User: What surface does this minibinder cover on its target, the peptide methionine sulfoxide reductase MsrB?

Target: MAERMTKSDAEWRAKLTPEQYKVTRQHGTERAASSPLNDEKREGVFACVCCGAPLFASDAKYDSGSGWPSFTAPVEKEAITTHQDHSFMMNRTEVRCARCDAHLGHVFPDGPRPAGLRYCMNGVALDFKPSAAK

Starting binder: SIKKNKEMLEKAKLYVRLKAEESSPEEVLELVLDGGAALIEFFPRDAKTAEEIFEKMEKKIKKTGAEKDKKKLVEYFEEAVDDFLEHLKKNHQ

Predicted structure:
């Protein structure tokens, strides 16, 4: 299990692009349909762009129609944490990277069966690592 | 239901209006853009239409030069939300 990672805001700003920092450290949201990861179909792992921890696998990815990369489950329950988000007077469940607290997106109960969950993630918060071709 | 959708959309408008009072113009610009994204995220079956509506809002902001005009930013957001509500009413059958 990877050690928890804590960095100062200055360290994150130096490591991340402005958009990555805004989304992952300042709770921003990328514009819908803007990430190339929406259309990413290759086998592989989507890792936290901040700390590199594996978060989601291609096996769980599906096309939700929302304009953001969507998954039915993380690679393991401990990869993420959830938090209540009441912004816009909406009841949403925020998803963060368990290792470095990066804001990733939200999870909704409107996903496909059997899980019933839609992890709606900002593509800019993810770093896709394709599996080696055989 | 359309009644629940109307209530949520009215609350989103209220949130933005109140938050804007305590925010800088730059913060309000981000707030209205994030509000659009939150609504697209929340309504995945209507995401394409919502995206079109909020893209039109962003283009209007640029066209009118309203990036630092908090009152117009809030007004444009509210217009976009009302347009989206009309879409939901039309497709609630």
């Amino acid at each position: 299990m990877a050690e928890r990672m804590t960095k100062s805001d200055a360290e994150w700003r130096a490591k991340l692009t402005p958009e990555q920092y805004k989304v992952t450290r300042q709770h921003g949201t990328e514009r819908a349909a803007s990430s190339p990861l929406n259309d990413e179909k290759r086998e592989g792992v989507f890792a936290c762009v901040c700390c590199g921890a594996p978060l989601f696998a291609s096996d769980a990815k599906y096309d939700s129609g929302s304009g953001w990369p969507s998954f039915t489950a993380p690679v393991e329950k401990e990869a993420i944490t959830t938090h209540q988000d009441h912004s816009f007077m909406m009841n949403r469940t925020e998803v963060r990277c368990a290792r470095c607290d990066a804001h990733l997106g939200h999870v909704f109960p409107d996903g496909p069966r059997p899980a019933g969950l839609r992890y709606c993630m900002n593509g800019v918060a993810l770093d896709f690592k394709p599996s080696a071709a055989k | 239901s359309i009644k629940k959708n109307k209530e949520m959309l009215e609350k989103a408008k209220l949130y933005v209006r109140l938050k804007a009072e305590e925010s800088s113009p730059e913060e309000v610009l981000e707030l209205v853009l994030d509000g659009g994204a939150a609504l697209i995220e929340f309504f995945p079956r209507d995401a394409k239409t919502a995206e079109e509506i909020f893209e039109k809002m962003e283009k209007k902001i640029k066209k009118t030069g309203a990036e630092k005009d908090k009152k117009k930013l809030v007004e444009y957001f509210e217009e976009a939300v009302d347009d989206f509500l009309e879409h939901l009413k039309k497709n609630h059958q």

Advisor: Mostly loops, including the target's T29, A32, S66, W68, F88, M89 and M90, along with strand residues R92, H106, F108, R118 and C120 and the helical K22. All structures and binding effects here are inferred by computation, not observed.

User: The binder's E41, in helix 2, lies against the target's W68, H106, F108 and C120. It also forms a salt bridge with R92, a hydrogen bond to H106 and a backbone hydrogen bond with R118. What does E41M do?

Advisor: It scores above the start and becomes the current lead. Methionine gives up the salt bridge and the hydrogen bond to H106 but keeps the rest. This largely aromatic pocket probably suits a flexible, uncharged side chain better than a carboxylate, which is costly to strip of water.

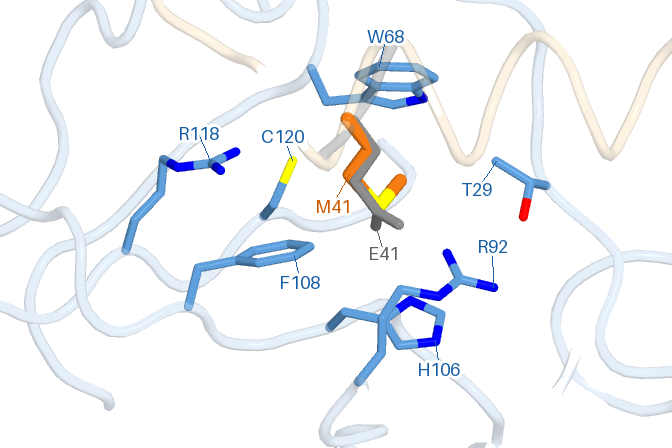
Binder swap E41M near the target's W68, R92, H106, F108 and C120, with the old side chain gray, the new one orange and target residues blue. In every panel, a dashed line is a polar contact in that particular model; only those that persist from model to model count as bonds in the text.

User: The binder's L31, also in helix 2, rests on the target's F88. How does L31F fare?

Advisor: This variant falls below the current lead. The new ring only grazes F88, so leucine's shape seems to fit here better, even though two aromatic rings can pair well.

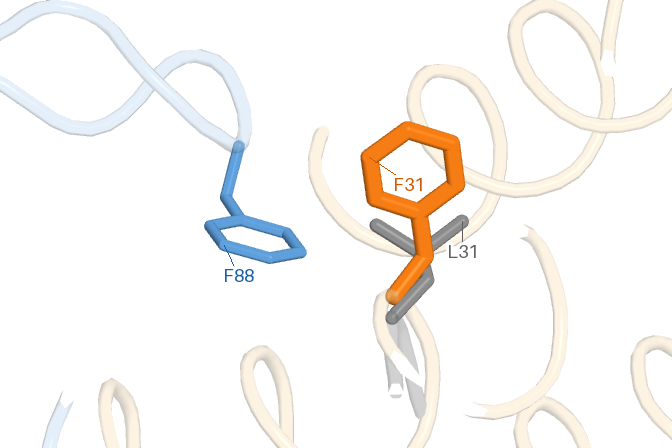
Binder swap L31F beside the target's F88.

User: What about D34G with A47F? The binder's D34, in helix 2, touches the target's F88, and A47, in helix 3, touches S66.

Advisor: The pair scores far below the current lead. G34 hardly reaches F88. F47 meets the target's A32, S66 and G67, while the binder's I40 and E51 lose A32. The ring may crowd its neighbors and glycine may loosen the helix, but the two effects can't be separated.

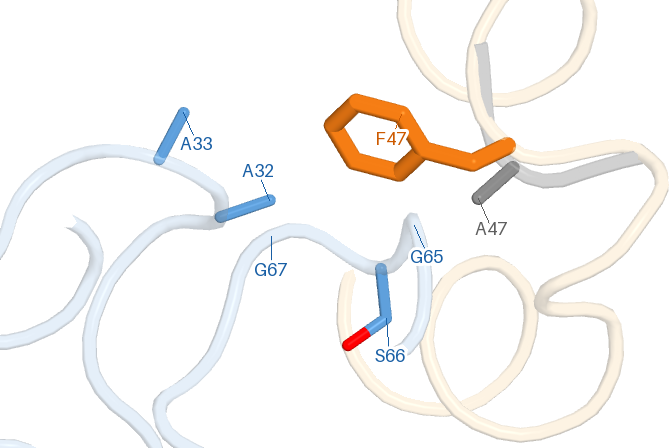
Binder swap A47F near the target's A32, S66 and G67.

User: The binder's M41 sits among the target's W68, H106, F108 and C120. What happens with M41Y?

Advisor: It lands far below the current lead, and the binder has no reliably predicted placement. A rigid, bulky ring probably can't fit where the slender methionine chain does.

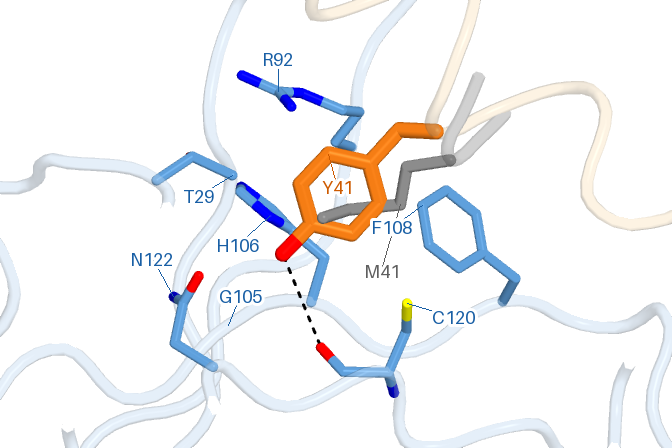
Binder swap M41Y near the target's H106, F108 and C120.

User: Suppose M41Y, in that same pocket, comes with A37V. The binder's A37, in helix 2, contacts the target's T29 and W68.

Advisor: That also scores far below the current lead, again with an uncertain placement. M41Y does this alone, so all we learn about valine is that it doesn't compensate.

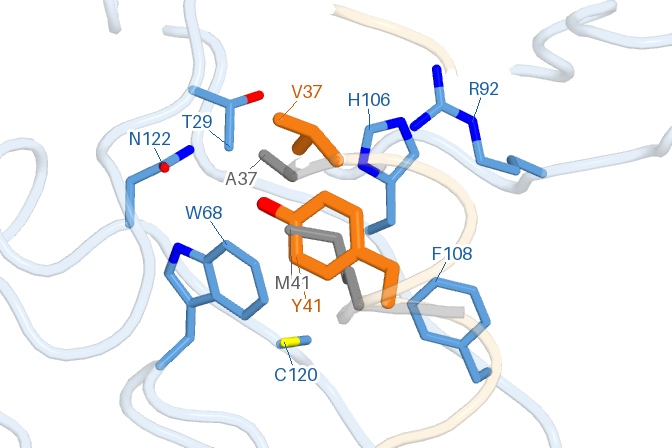
Binder swaps M41Y and A37V near the target's T29, W68, H106 and F108.

User: How about A12M with E51A? The binder's A12, in helix 1, just brushes the target's F88, and E51, in helix 3, lies against A32.

Advisor: Together they score above the current lead, and both join E41M in the new one. M12 reaches the target's F88 and M90, while A51 has no lasting contact. The binder's L14 also loses M89, and L39 loses M90. A longer nonpolar side chain plausibly covers this greasy loop better, though neither swap is tested alone.

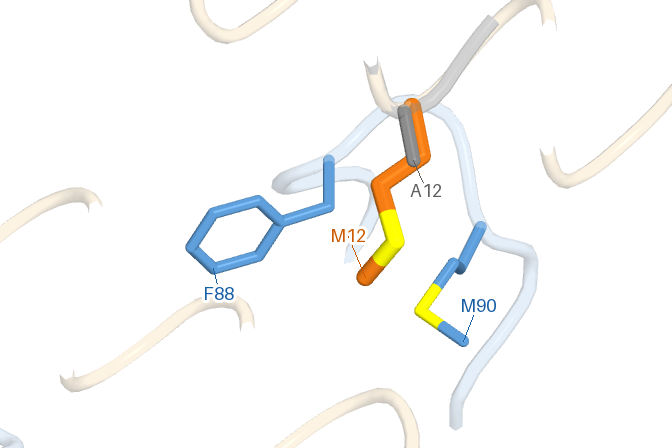
Binder swap A12M beside the target's F88 and M90.

User: The binder's A47 touches the target's S66. What does A47G give?

Advisor: A score below the current lead. Glycine makes no stable contact with the target. Removing the methyl group probably costs a small, close fit, and may make helix 3 less stable.

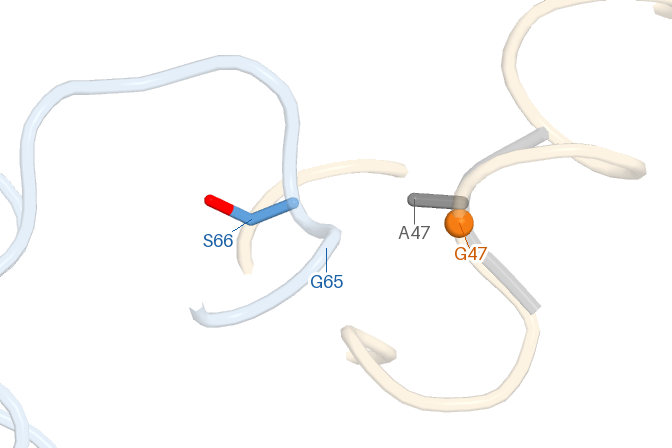
Binder swap A47G near the target's G65 and S66.

User: The binder's F43, in the loop after helix 2, has no consistent target contact. What about F43P?

Advisor: The variant drops far below the current lead. Proline makes no steady contact either. The binder's E30 gains packing against the target's K22, but F42 loses R92 and A47 loses S66. Proline's constrained backbone, or the loss of the ring's support within the binder, may shift the residues on either side.

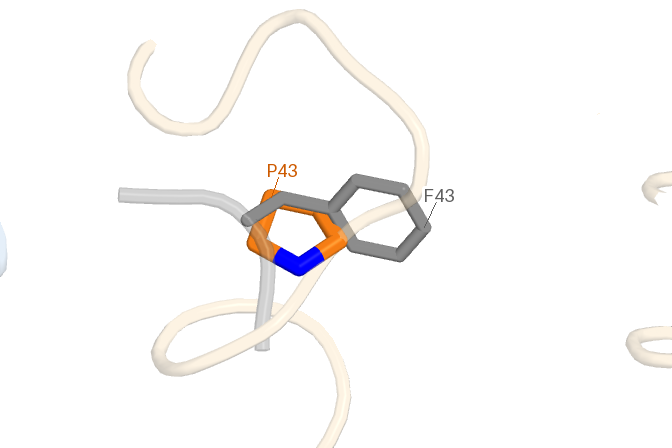
Binder swap F43P, with no target residue near enough to draw.

User: And D34E with F42Y, both in helix 2? The binder's D34 touches the target's F88, while F42 lies against M90, R92 and F108.

Advisor: This variant scores above the current lead and replaces it, so both swaps carry forward. E34 keeps F88, packs against the target's T29, and hydrogen-bonds to both its side chain and its backbone. Y42 keeps the partners phenylalanine had. Glutamate's extra reach is a plausible explanation, but the tyrosine may contribute too.

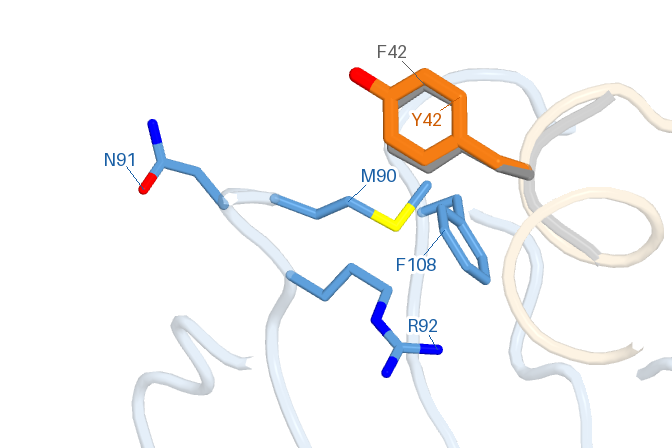
Binder swap F42Y near the target's M90, R92 and F108.

User: The binder's P44, in the loop, now rests on the target's R118. How does P44G compare?

Advisor: It comes in below the current lead. Glycine only skims the target's S64, D110 and R118, and the binder's A38 loses F88. Proline likely offers both a compact contact surface and a stiffer loop.

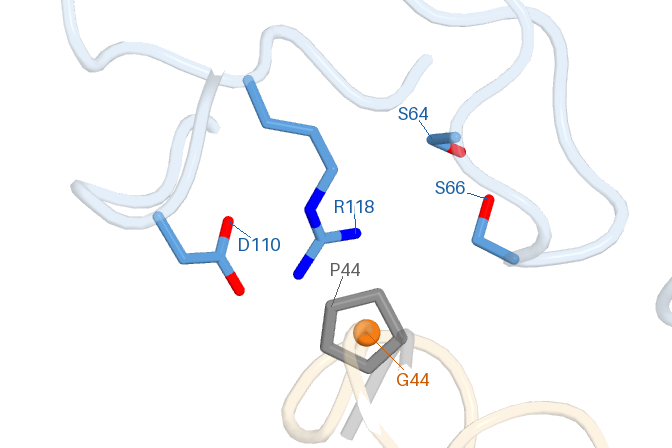
Binder swap P44G near the target's S64, D110 and R118.

User: What if P44W replaces that proline on the target's R118, and E34G replaces the binder's glutamate on T29 and F88?

Advisor: The result is far below the current lead. W44 contacts R118 and D110 and hydrogen-bonds to the latter, while G34 loses T29 and scarcely touches F88. The new bond evidently doesn't offset the losses, which could come from either position.

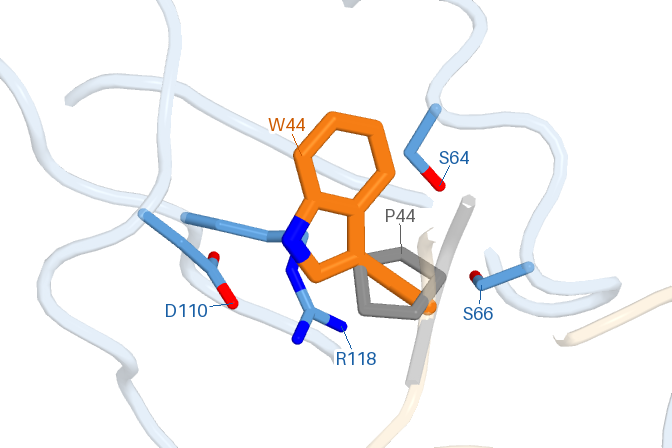
Binder swap P44W near the target's D110 and R118.

User: The binder's V16, in helix 1, contacts the target's F88, and A47 contacts S66. How do V16A and A47G do together?

Advisor: They score below the current lead. A16 loses its hold on the target, G47 only brushes G65, and the binder's A38 comes off F88. A47G is already unfavorable alone in an earlier lead, so the cost of V16A is unclear.

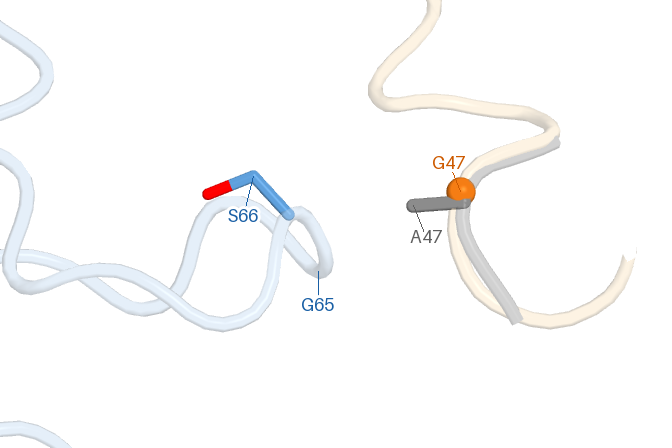
Binder swap A47G beside the target's G65 and S66.

User: The binder's L31 and A38, both in helix 2, touch the target's F88. What comes of L31V with A38D?

Advisor: That combination scores far below the current lead. Both residues still touch F88, and D38 adds a hydrogen bond to the target's T29 and a salt bridge with R92. The binder's L14 regains M89, but E34 loses a hydrogen bond to T29 and M41 loses H106. A partly buried charge may disturb its neighbors, although valine could share the blame.

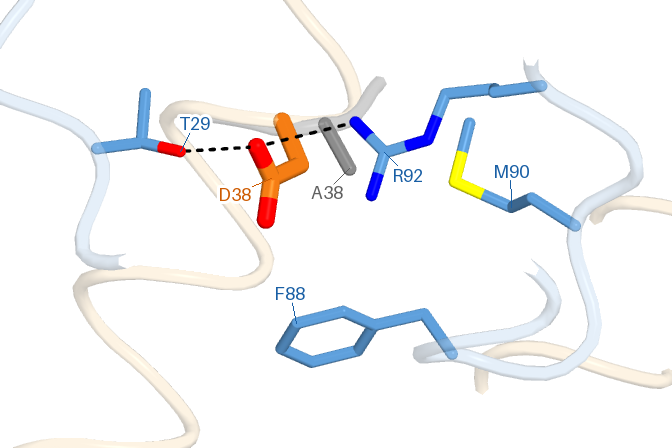
Binder swap A38D among the target's T29, F88, M90 and R92.

User: Consider E30D with A38I. The binder's E30, in helix 2, forms a salt bridge with the target's K22, and A38 sits on F88.

Advisor: The pair ends up below the current lead. D30 barely reaches K22. I38 touches the target's F88, M90 and R92, yet the binder's M41 again loses H106. Added bulk at 38 may pull methionine out of position, though this variant alone can't show which swap matters.

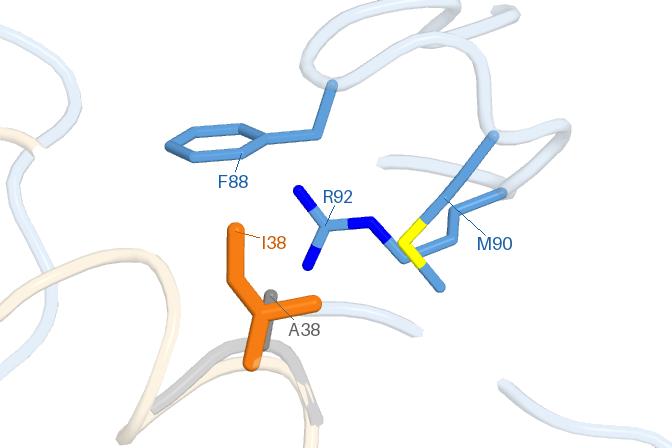
Binder swap A38I beside the target's F88, M90 and R92.

User: And E30D alone, at the binder's salt bridge with the target's K22?

Advisor: It scores about level with the current lead, which stays unchanged. Aspartate keeps the salt bridge, perhaps because lysine is flexible enough to meet either acid. That points to A38I as the likely cause of the previous drop.

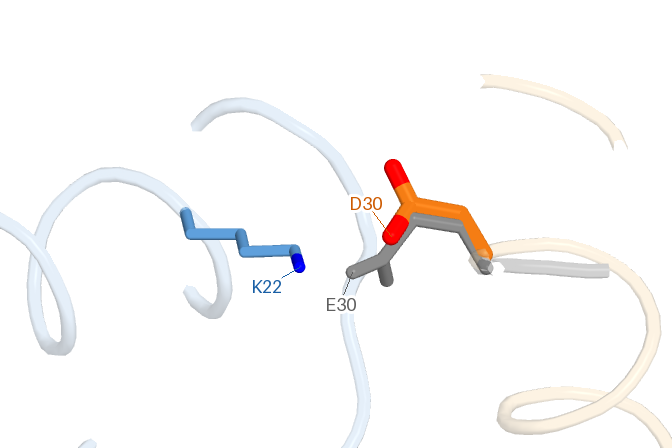
Binder swap E30D beside the target's K22.

User: What about L31A with A47V, where the binder's leucine touches the target's F88 and its alanine touches S66?

Advisor: Far below the current lead is where this one scores. A31 hardly meets F88, and the binder's A38 loses it too, while V47 contacts the target's G65 and S66. Thinner coverage of F88 could explain it, as could a branched side chain that is awkward in a helix.

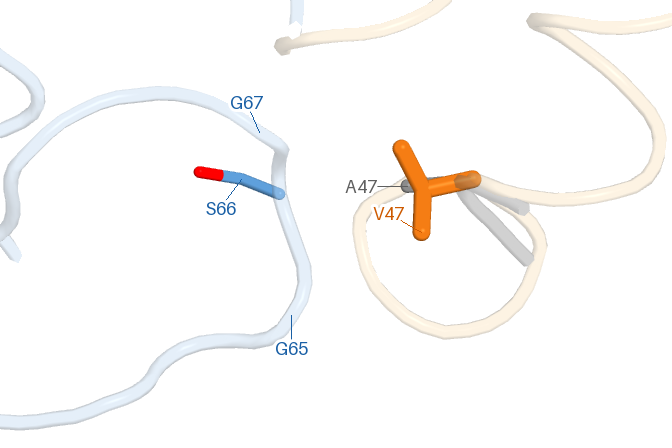
Binder swap A47V near the target's G65, S66 and G67.

User: The binder's Y15, in helix 1, lies against the target's F88 and M89, and A38 against F88. How do Y15W and A38W fare?

Advisor: They score far below the current lead. W15 keeps both partners and adds the target's S87. W38 trades F88 for M90 and R92, while the binder's Y42 loses M90 and M41 loses H106. That last loss accompanies every larger residue tried at 38, which suggests crowding, though Y15W isn't tested separately.

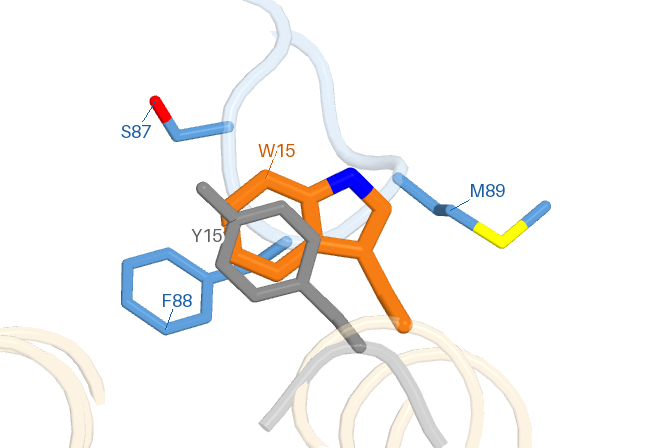
Binder swap Y15W near the target's S87, F88 and M89.

User: Which design comes out best overall?

Advisor: The one carrying A12M, D34E, E41M, F42Y and E51A. It scores far above the start, and its interface is predicted with confidence, including a salt bridge between the binder's E58 and the target's R31.

Final binder: SIKKNKEMLEKMKLYVRLKAEESSPEEVLELVLEGGAALIMYFPRDAKTAAEIFEKMEKKIKKTGAEKDKKKLVEYFEEAVDDFLEHLKKNHQ

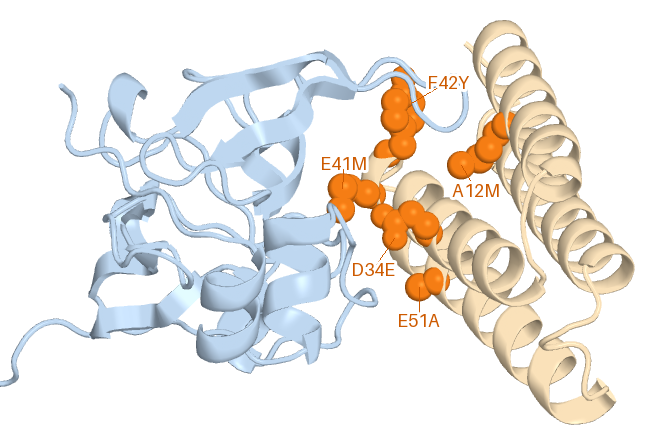
The whole final complex, with the target pale blue, the binder pale orange and side chains that differ from the start as orange spheres.

User: So what does this target want from a binder?

Advisor: The predictions favor a flexible, nonpolar methionine at binder position 41, among the target's W68, H106, F108 and C120, over glutamate and especially tyrosine. They also favor nonpolar coverage of the target's F88 to M90 loop, supplied by the binder's M8, M12, Y15, V16 and L31, with an aromatic ring at 42 against M90, R92 and F108. The best design has glutamate at 34 to reach the target's T29, although E34, Y42 and M12 each arrive with a second swap. Either acid at binder position 30 can pair with the target's K22.

Elsewhere in the binder, the predictions favor small alanines at 38 and 47 and the original F43 and P44 in the loop. They argue against phenylalanine at 31, proline at 43, glycine at 44 or 47, and probably bulk or charge at 38, where new contacts come with lost ones nearby.